Scientist: The target is an SCP2 domain-containing protein from Thermodesulfobacteriota.

Target sequence: MTPSTVQEVFDGMPGAFRAHKAEGVQMVFQFHITGDESGDWSVSIADGQCAVNPGTHPDPTTTLTLSDKNWLKLVAGKLNPAMALMTGKLKIGGDMMAAQRLGSLFKLG

Starting minibinder: SERERLLELIAQNEQDVAQDRRDLRAVRRDLRDARAGRSKSPLTLRQKRELIRGTKVLLREAKFFVRFFKRELRAVERRAAQ

Folding the sequences together gives this model.
């Protein structure tokens, strides 16, 4: 079943984590979700593990800003990170390569 | 089972290969359009080149895992046949 709320998405991200893609990866994704289900979440990847926390992280590798509706589309496989970046639906602060790895680090769709 | 897990990993990475190829084509097309003044993308030419480079890295990675997990699957099948 595809998550239907922003909270459900973040709650499920550790279970969607693809450890084989995370060898040598140390990243912190800071999400700023806008819209009706707005909020901030950080997702930390280190040592082959994934931790998701509400709120802001003091030193993110990359900051991702997108609407709740676009985040839900991205997770459902109806919008991919490269196209979201190219069309401006996903805005990035910091490392663009790190942002591109989002789709490989998590089984979305 | 180990066999079922490997089959799922192969399928996931094959989907990644297909998606990465589609993305690469789309971003390359947009880069050409941008050089001709026709792109509506907010990304700079430099950012588009970075996006292409990153997509190539992800594509190579996905291809590697398809081959890797297929080899692991064959080893599992050989052990089961003993």

Colleague: All the structures and binding outcomes here are computed, and none has been tested experimentally.

Scientist: Is binding lost with L9M/D16F/L51M/E61I on the binder?

Colleague: Yes, predicted binding declines sharply. In the starting design, L9 grazes the target's H20, L51 packs against its A82 and Q100, and D16 and E61 form salt bridges with its R18, K21 and R101. The variant has no reliable pose. Putting hydrophobic side chains where acids meet a basic patch is a plausible cause, though no edit is isolated.

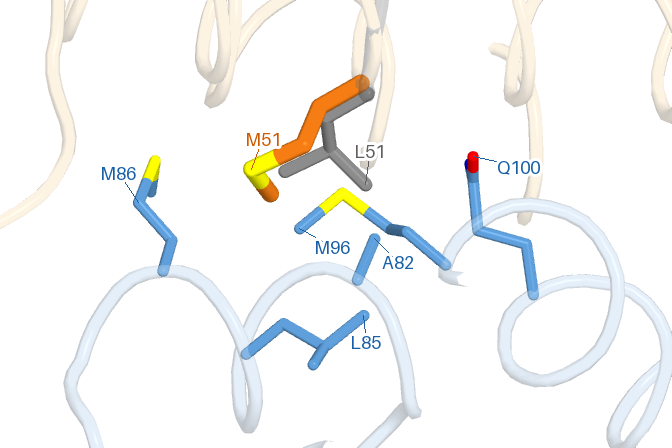
L51M near target A82, L85, M86, M96 and Q100, with the variant laid onto the earlier pose, the old side chain gray, the new one orange and target residues blue. Dashes in these pictures mark polar contacts in a single prediction; some don't hold up in repeat predictions, and the text doesn't count them.

Scientist: What does Q19A/D23T/F65M do to affinity?

Colleague: Nothing meaningful; predicted affinity holds steady, so the starting design stays. In the first helix, Q19's faint contact disappears, while T23 keeps the hydrogen bond to the target's N80 but leaves its A82. In the second, M65 gives up the packing on target H20 and K21, which appears dispensable here.

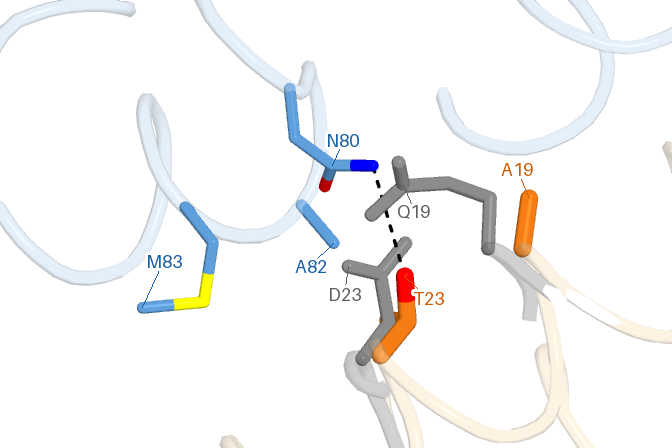
D23T and Q19A beside target N80, A82 and M83.

Scientist: How does V27F/L43V/A62Y affect binding strength?

Colleague: Predicted binding strength decreases. F27 adds the target's A82 to its M86 contact, and Y62 settles against target K21 and S104. But V43, in the binder's loop, loses target L85, and the binder's A26 and E61 lose target M83 and K21, respectively. The aromatic rings may gain contacts at their neighbors' expense.

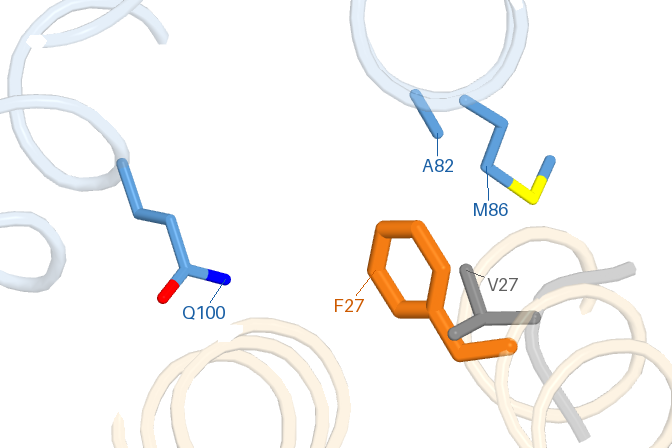
V27F with target A82, M86 and Q100.

Scientist: Is A26L/F68K worth synthesizing for tighter binding?

Colleague: Yes, likely worth it: predicted binding improves, making this the best design so far. Position 26, in the first helix, still packs on the target's M83, and leucine offers that methionine more hydrophobic surface than alanine does. Binder L51 also gains target L85. Position 68 has no stable contact either way, but its share can't be separated out.

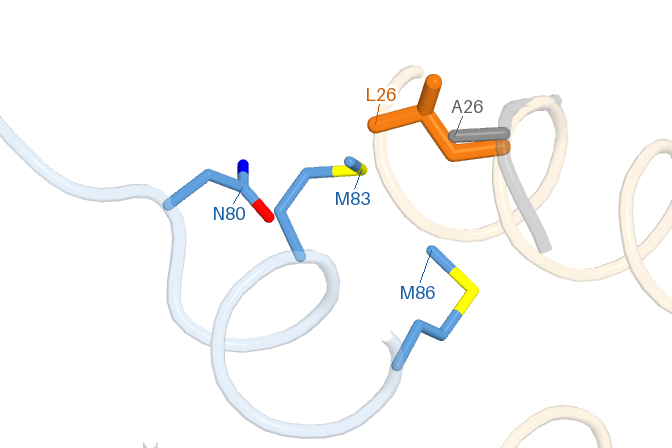
A26L with target N80, M83 and M86.

Scientist: Is binding lost with P42A/L43V?

Colleague: No, it's predicted to be preserved, though with no gain to carry forward. In the loop, A42 trades proline's packing on target T87 and G88 for a backbone-to-backbone hydrogen bond with target M86. Unlike proline, alanine has a backbone NH to offer. V43 keeps leucine's contacts with target L85 and M86.

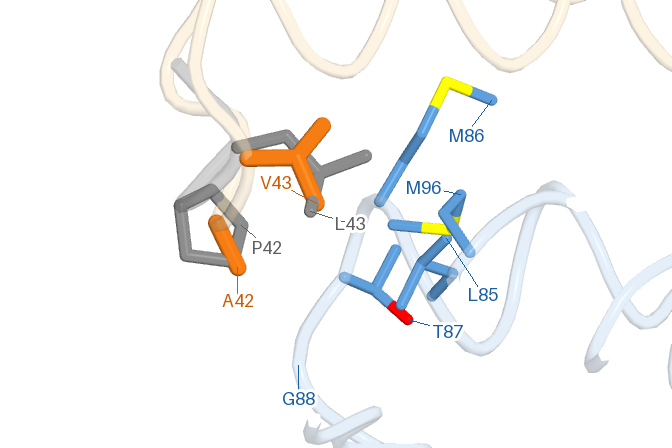
P42A and L43V beside target L85, M86, T87, G88 and M96.

Scientist: What does L26G/E50P do to affinity?

Colleague: It lowers predicted affinity greatly. G26 has no side chain to cover the target's M83, and P50 only brushes target M97 and Q100, much as the glutamate did. Both edits fall within helices, which glycine and proline tend to destabilize, so the binder's shape may suffer too.

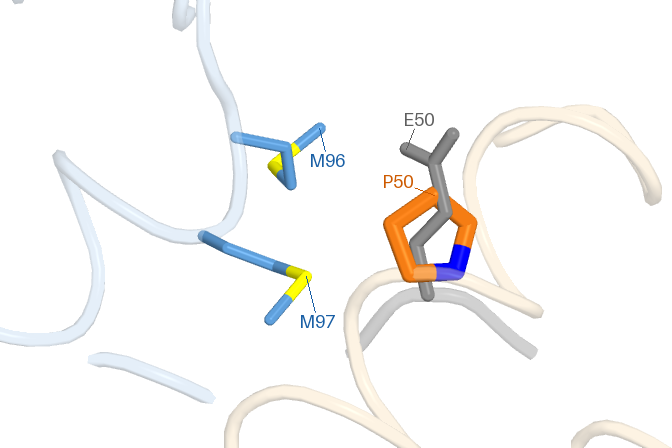
E50P near target M96 and M97.

Scientist: What is the impact of N13W/D23T/D30L on binding strength?

Colleague: Binding strength is predicted to decrease. N13 hydrogen-bonds to the target's H20 and K21, whereas W13 merely rests against K21. T23 keeps its bond to target N80, and L30 adds target M83 to M86. Since D23T is tolerated in an earlier combination, the lost polar bonds at 13 are a reasonable suspect.

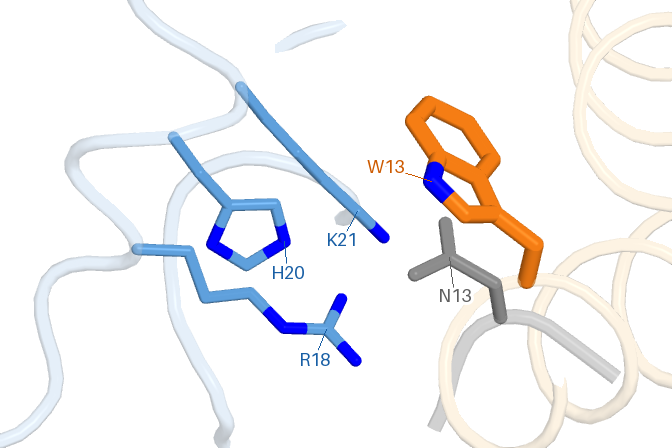
N13W with target R18, H20 and K21.

Scientist: Is L51V/R53T worth making?

Colleague: Probably not; modelled binding looks unchanged, so we leave these edits behind. In the second helix, V51 swaps the target's L85 for M96 and keeps both its packing and its backbone hydrogen bond with target Q100. T53 packs on target M97, which the arginine only grazes. A smaller hydrophobic residue seems adequate at 51.

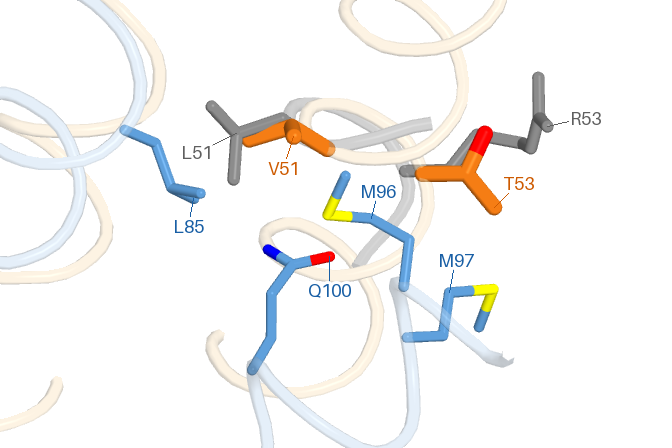
L51V and R53T with target L85, M96, M97 and Q100.

Scientist: Is binding lost with D23E/V27L/S41A?

Colleague: No, predicted binding improves, and this becomes the best design so far. Glutamate is a carbon longer than aspartate, and E23 keeps the hydrogen bond to the target's N80 while reaching the backbone of its A82. L27 shifts from target M86 to A82, which binder L26 now touches too. A41 loses serine's hydrogen bond but still packs on target M86. A closer fit around A82 may explain the combined gain.

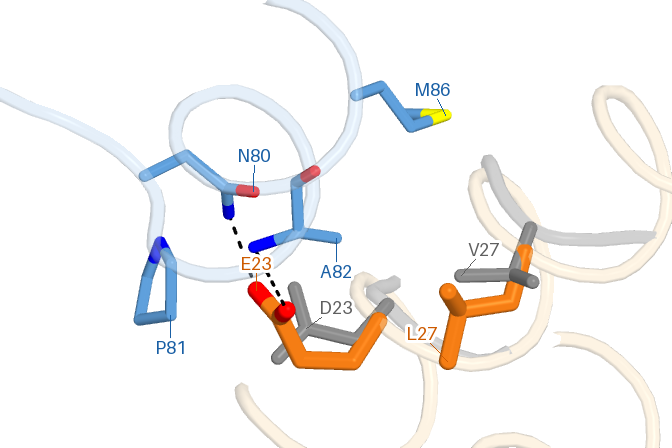
D23E and V27L with target N80, P81, A82 and M86.

Scientist: What does E23D/G54S do to affinity?

Colleague: It lowers it a great deal in the prediction. D23 holds the target's N80 but loses the bond to its A82 backbone, and binder L26 leaves A82 as well. S54 packs on target M97 and Q100 and hydrogen-bonds to Q100, where glycine hardly makes contact. Shorter reach at 23 or crowding at 54 could be responsible.

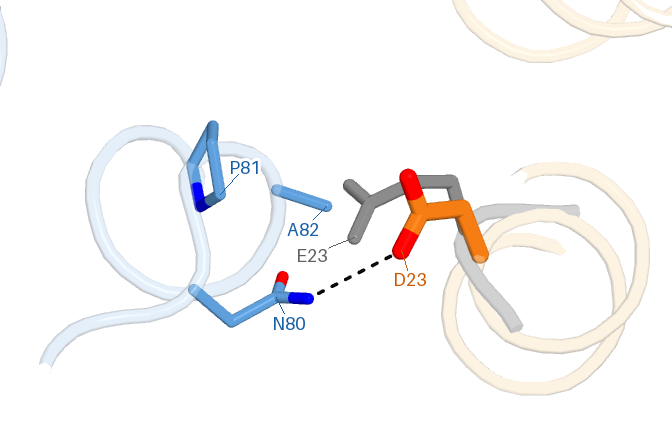
E23D with target N80, P81 and A82.

Scientist: How does P42K/T55V/L58F affect binding strength?

Colleague: Computed binding strength decreases. Valine resembles threonine in shape but lacks its hydroxyl, so V55 loses the hydrogen bond to the target's Q100, a possible cause. F58 packs on target Q100 and R101 as leucine does. K42 exchanges packing on target M86 and G88 for T87 and a backbone bond to M86.

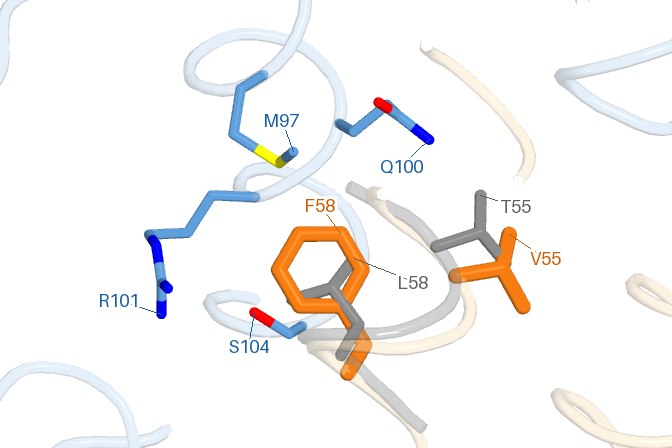
L58F and T55V with target M97, Q100, R101 and S104.

Scientist: Is L9V/F69L worth synthesizing?

Colleague: No, it's predicted to bind worse. Position 9 only skims the target's H20 with either side chain. F69, in the second helix, packs on that histidine, while L69 makes no lasting contact. An aromatic ring may suit the flat histidine better, although L9V could also contribute.

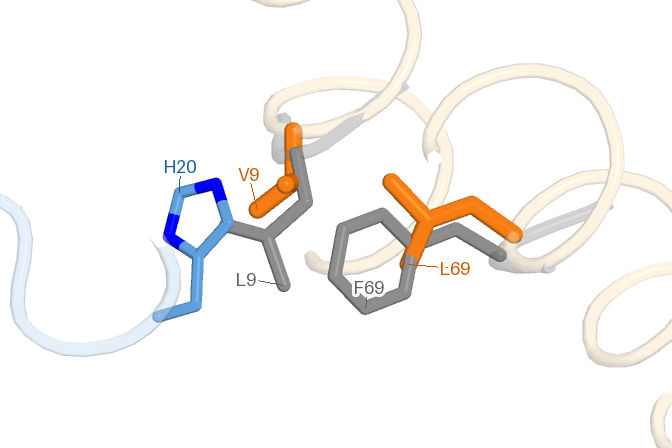
L9V and F69L near target H20.

Scientist: Is binding lost with N13S/D16E/E23Y/G54M?

Colleague: Yes, predicted binding declines steeply, and no dependable pose emerges. The edits alter the binder's polar links to target R18, H20, K21, N80 and A82, and add bulk where G54 faces target M97 and Q100. Without new contacts to inspect, the cause stays open.

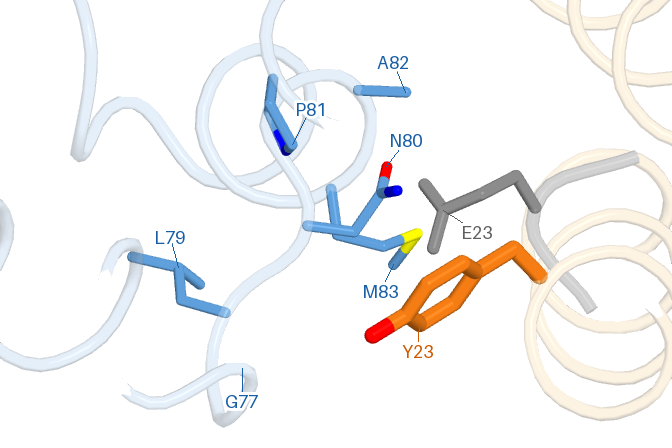
E23Y with target G77, L79, N80, P81, A82 and M83.

Scientist: What does K40E/A41Q/R53K/L58A do to affinity?

Colleague: It lowers expected affinity by a wide margin. Q41 and K53 keep their packing on the target's M86 and M97, respectively, and E40 loses only a glancing contact. The clearest loss is at 58, where leucine lies against target Q100 and R101 and alanine has no steady contact, probably because it is too short.

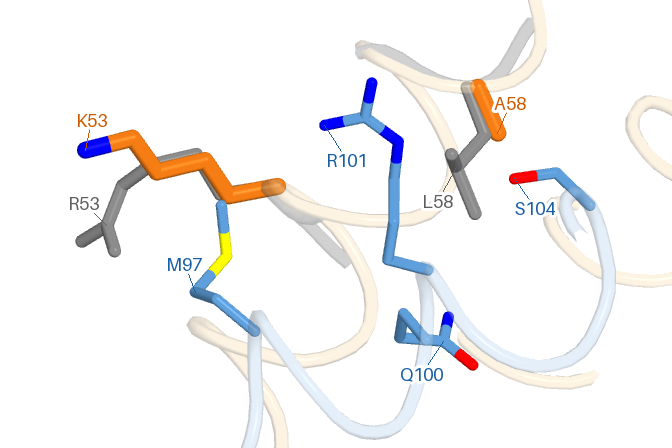
L58A and R53K with target M97, Q100, R101 and S104.

Scientist: What is the impact of D30E/G54E/A62S on binding strength?

Colleague: Predicted binding strength decreases. E30 stays on the target's M86, S62 gains a hydrogen bond to target K21, and E54 packs on target M97 and Q100 and forms a salt bridge with R101. Yet binder L51 loses its backbone bond to target Q100. A side chain at 54 may hinder the helix's close approach.

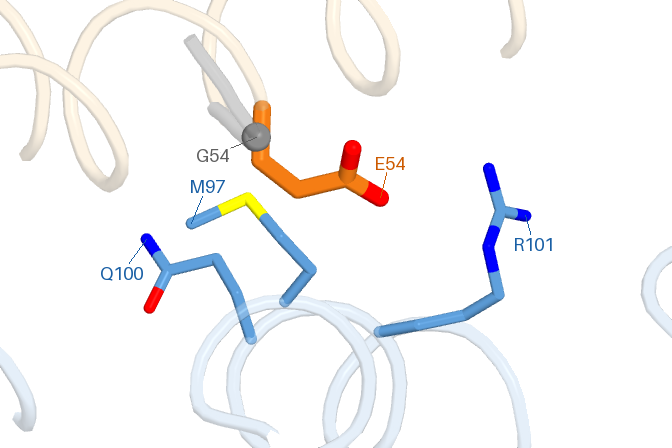
G54E with target M97, Q100 and R101.

Scientist: Is E23D/R53A/G54A/V57A worth making?

Colleague: No, it's expected to bind far worse. D23 again misses the target's A82 backbone, A53 loses target M97, and A57 loses a faint contact with target R101. A54 packs on target M97 and Q100, while binder L51's backbone bond to Q100 disappears again. Even a methyl at 54 may be too much, but the other edits cloud that inference.

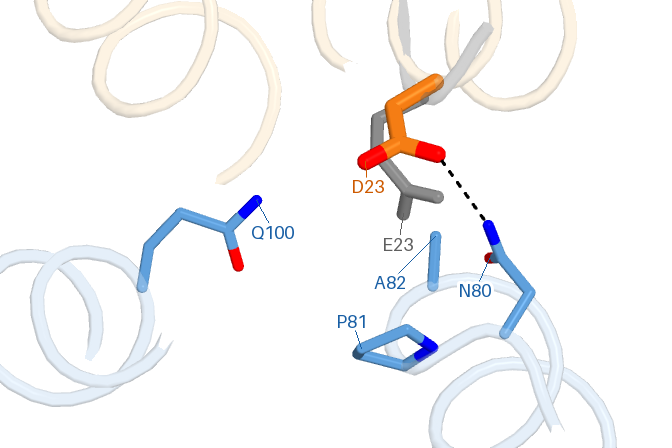
E23D with target N80, P81, A82 and Q100.

Scientist: Is binding lost with K48R/E50Q/T55S/E72R?

Colleague: No, predicted binding strengthens, and these edits are kept. Q50 packs on the target's M96, which E50 only brushes, and a neutral amide may sit more comfortably by methionine than a charge does. S55 retains the hydroxyl and its hydrogen bond to target Q100. Positions 48 and 72 have no stable contact before or after, so the contacts don't reveal their role.

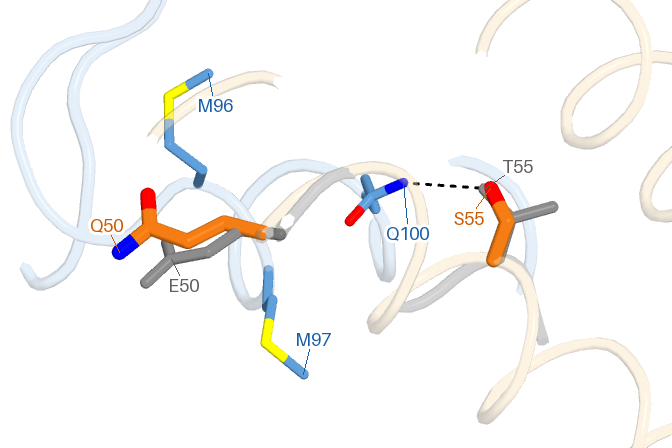
E50Q and T55S with target M96, M97 and Q100.

Scientist: Which design is best overall?

Colleague: That last one, which combines A26L/F68K, D23E/V27L/S41A and K48R/E50Q/T55S/E72R. It has a confident modelled interface and is predicted to bind far better than the start.

Final sequence: SERERLLELIAQNEQDVAQDRRELRLLRRDLRDARAGRSKAPLTLRQRRQLIRGSKVLLREAKFFVRKFKRRLRAVERRAAQ

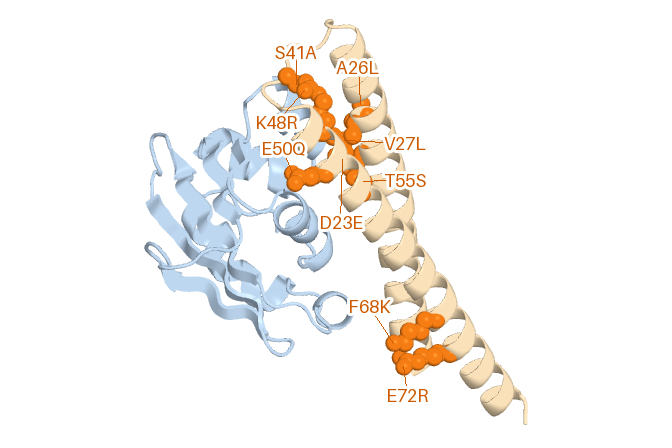
The final complex, with the target pale blue, the binder pale orange and side chains that differ from the start as orange spheres.

Scientist: So what does this target want from a binder?

Colleague: The predictions favor hydrophobic cover for the target's A82, M83, L85, M86 and M96, supplied by binder leucines at 26 and 27, the loop around 41 and 42, and leucine or valine at 51. They also favor leucine at 58 against target Q100 and R101, and phenylalanine at 69 against target H20.

Around that packing, they favor glutamate at binder position 23 to reach target N80 and the A82 backbone, a hydroxyl at 55 for target Q100, and neutral glutamine at 50. Binder N13, D16 and E61 suit the patch formed by target R18, H20, K21 and R101.

Because the edits come in groups, each preference is an inference. The predictions argue against making those polar positions hydrophobic, shortening 23, stripping the side chains at 26 or 58, and putting proline in a helix. They also favor keeping glycine at 54, since every variant that replaces it is predicted to bind worse, even when it gains contacts.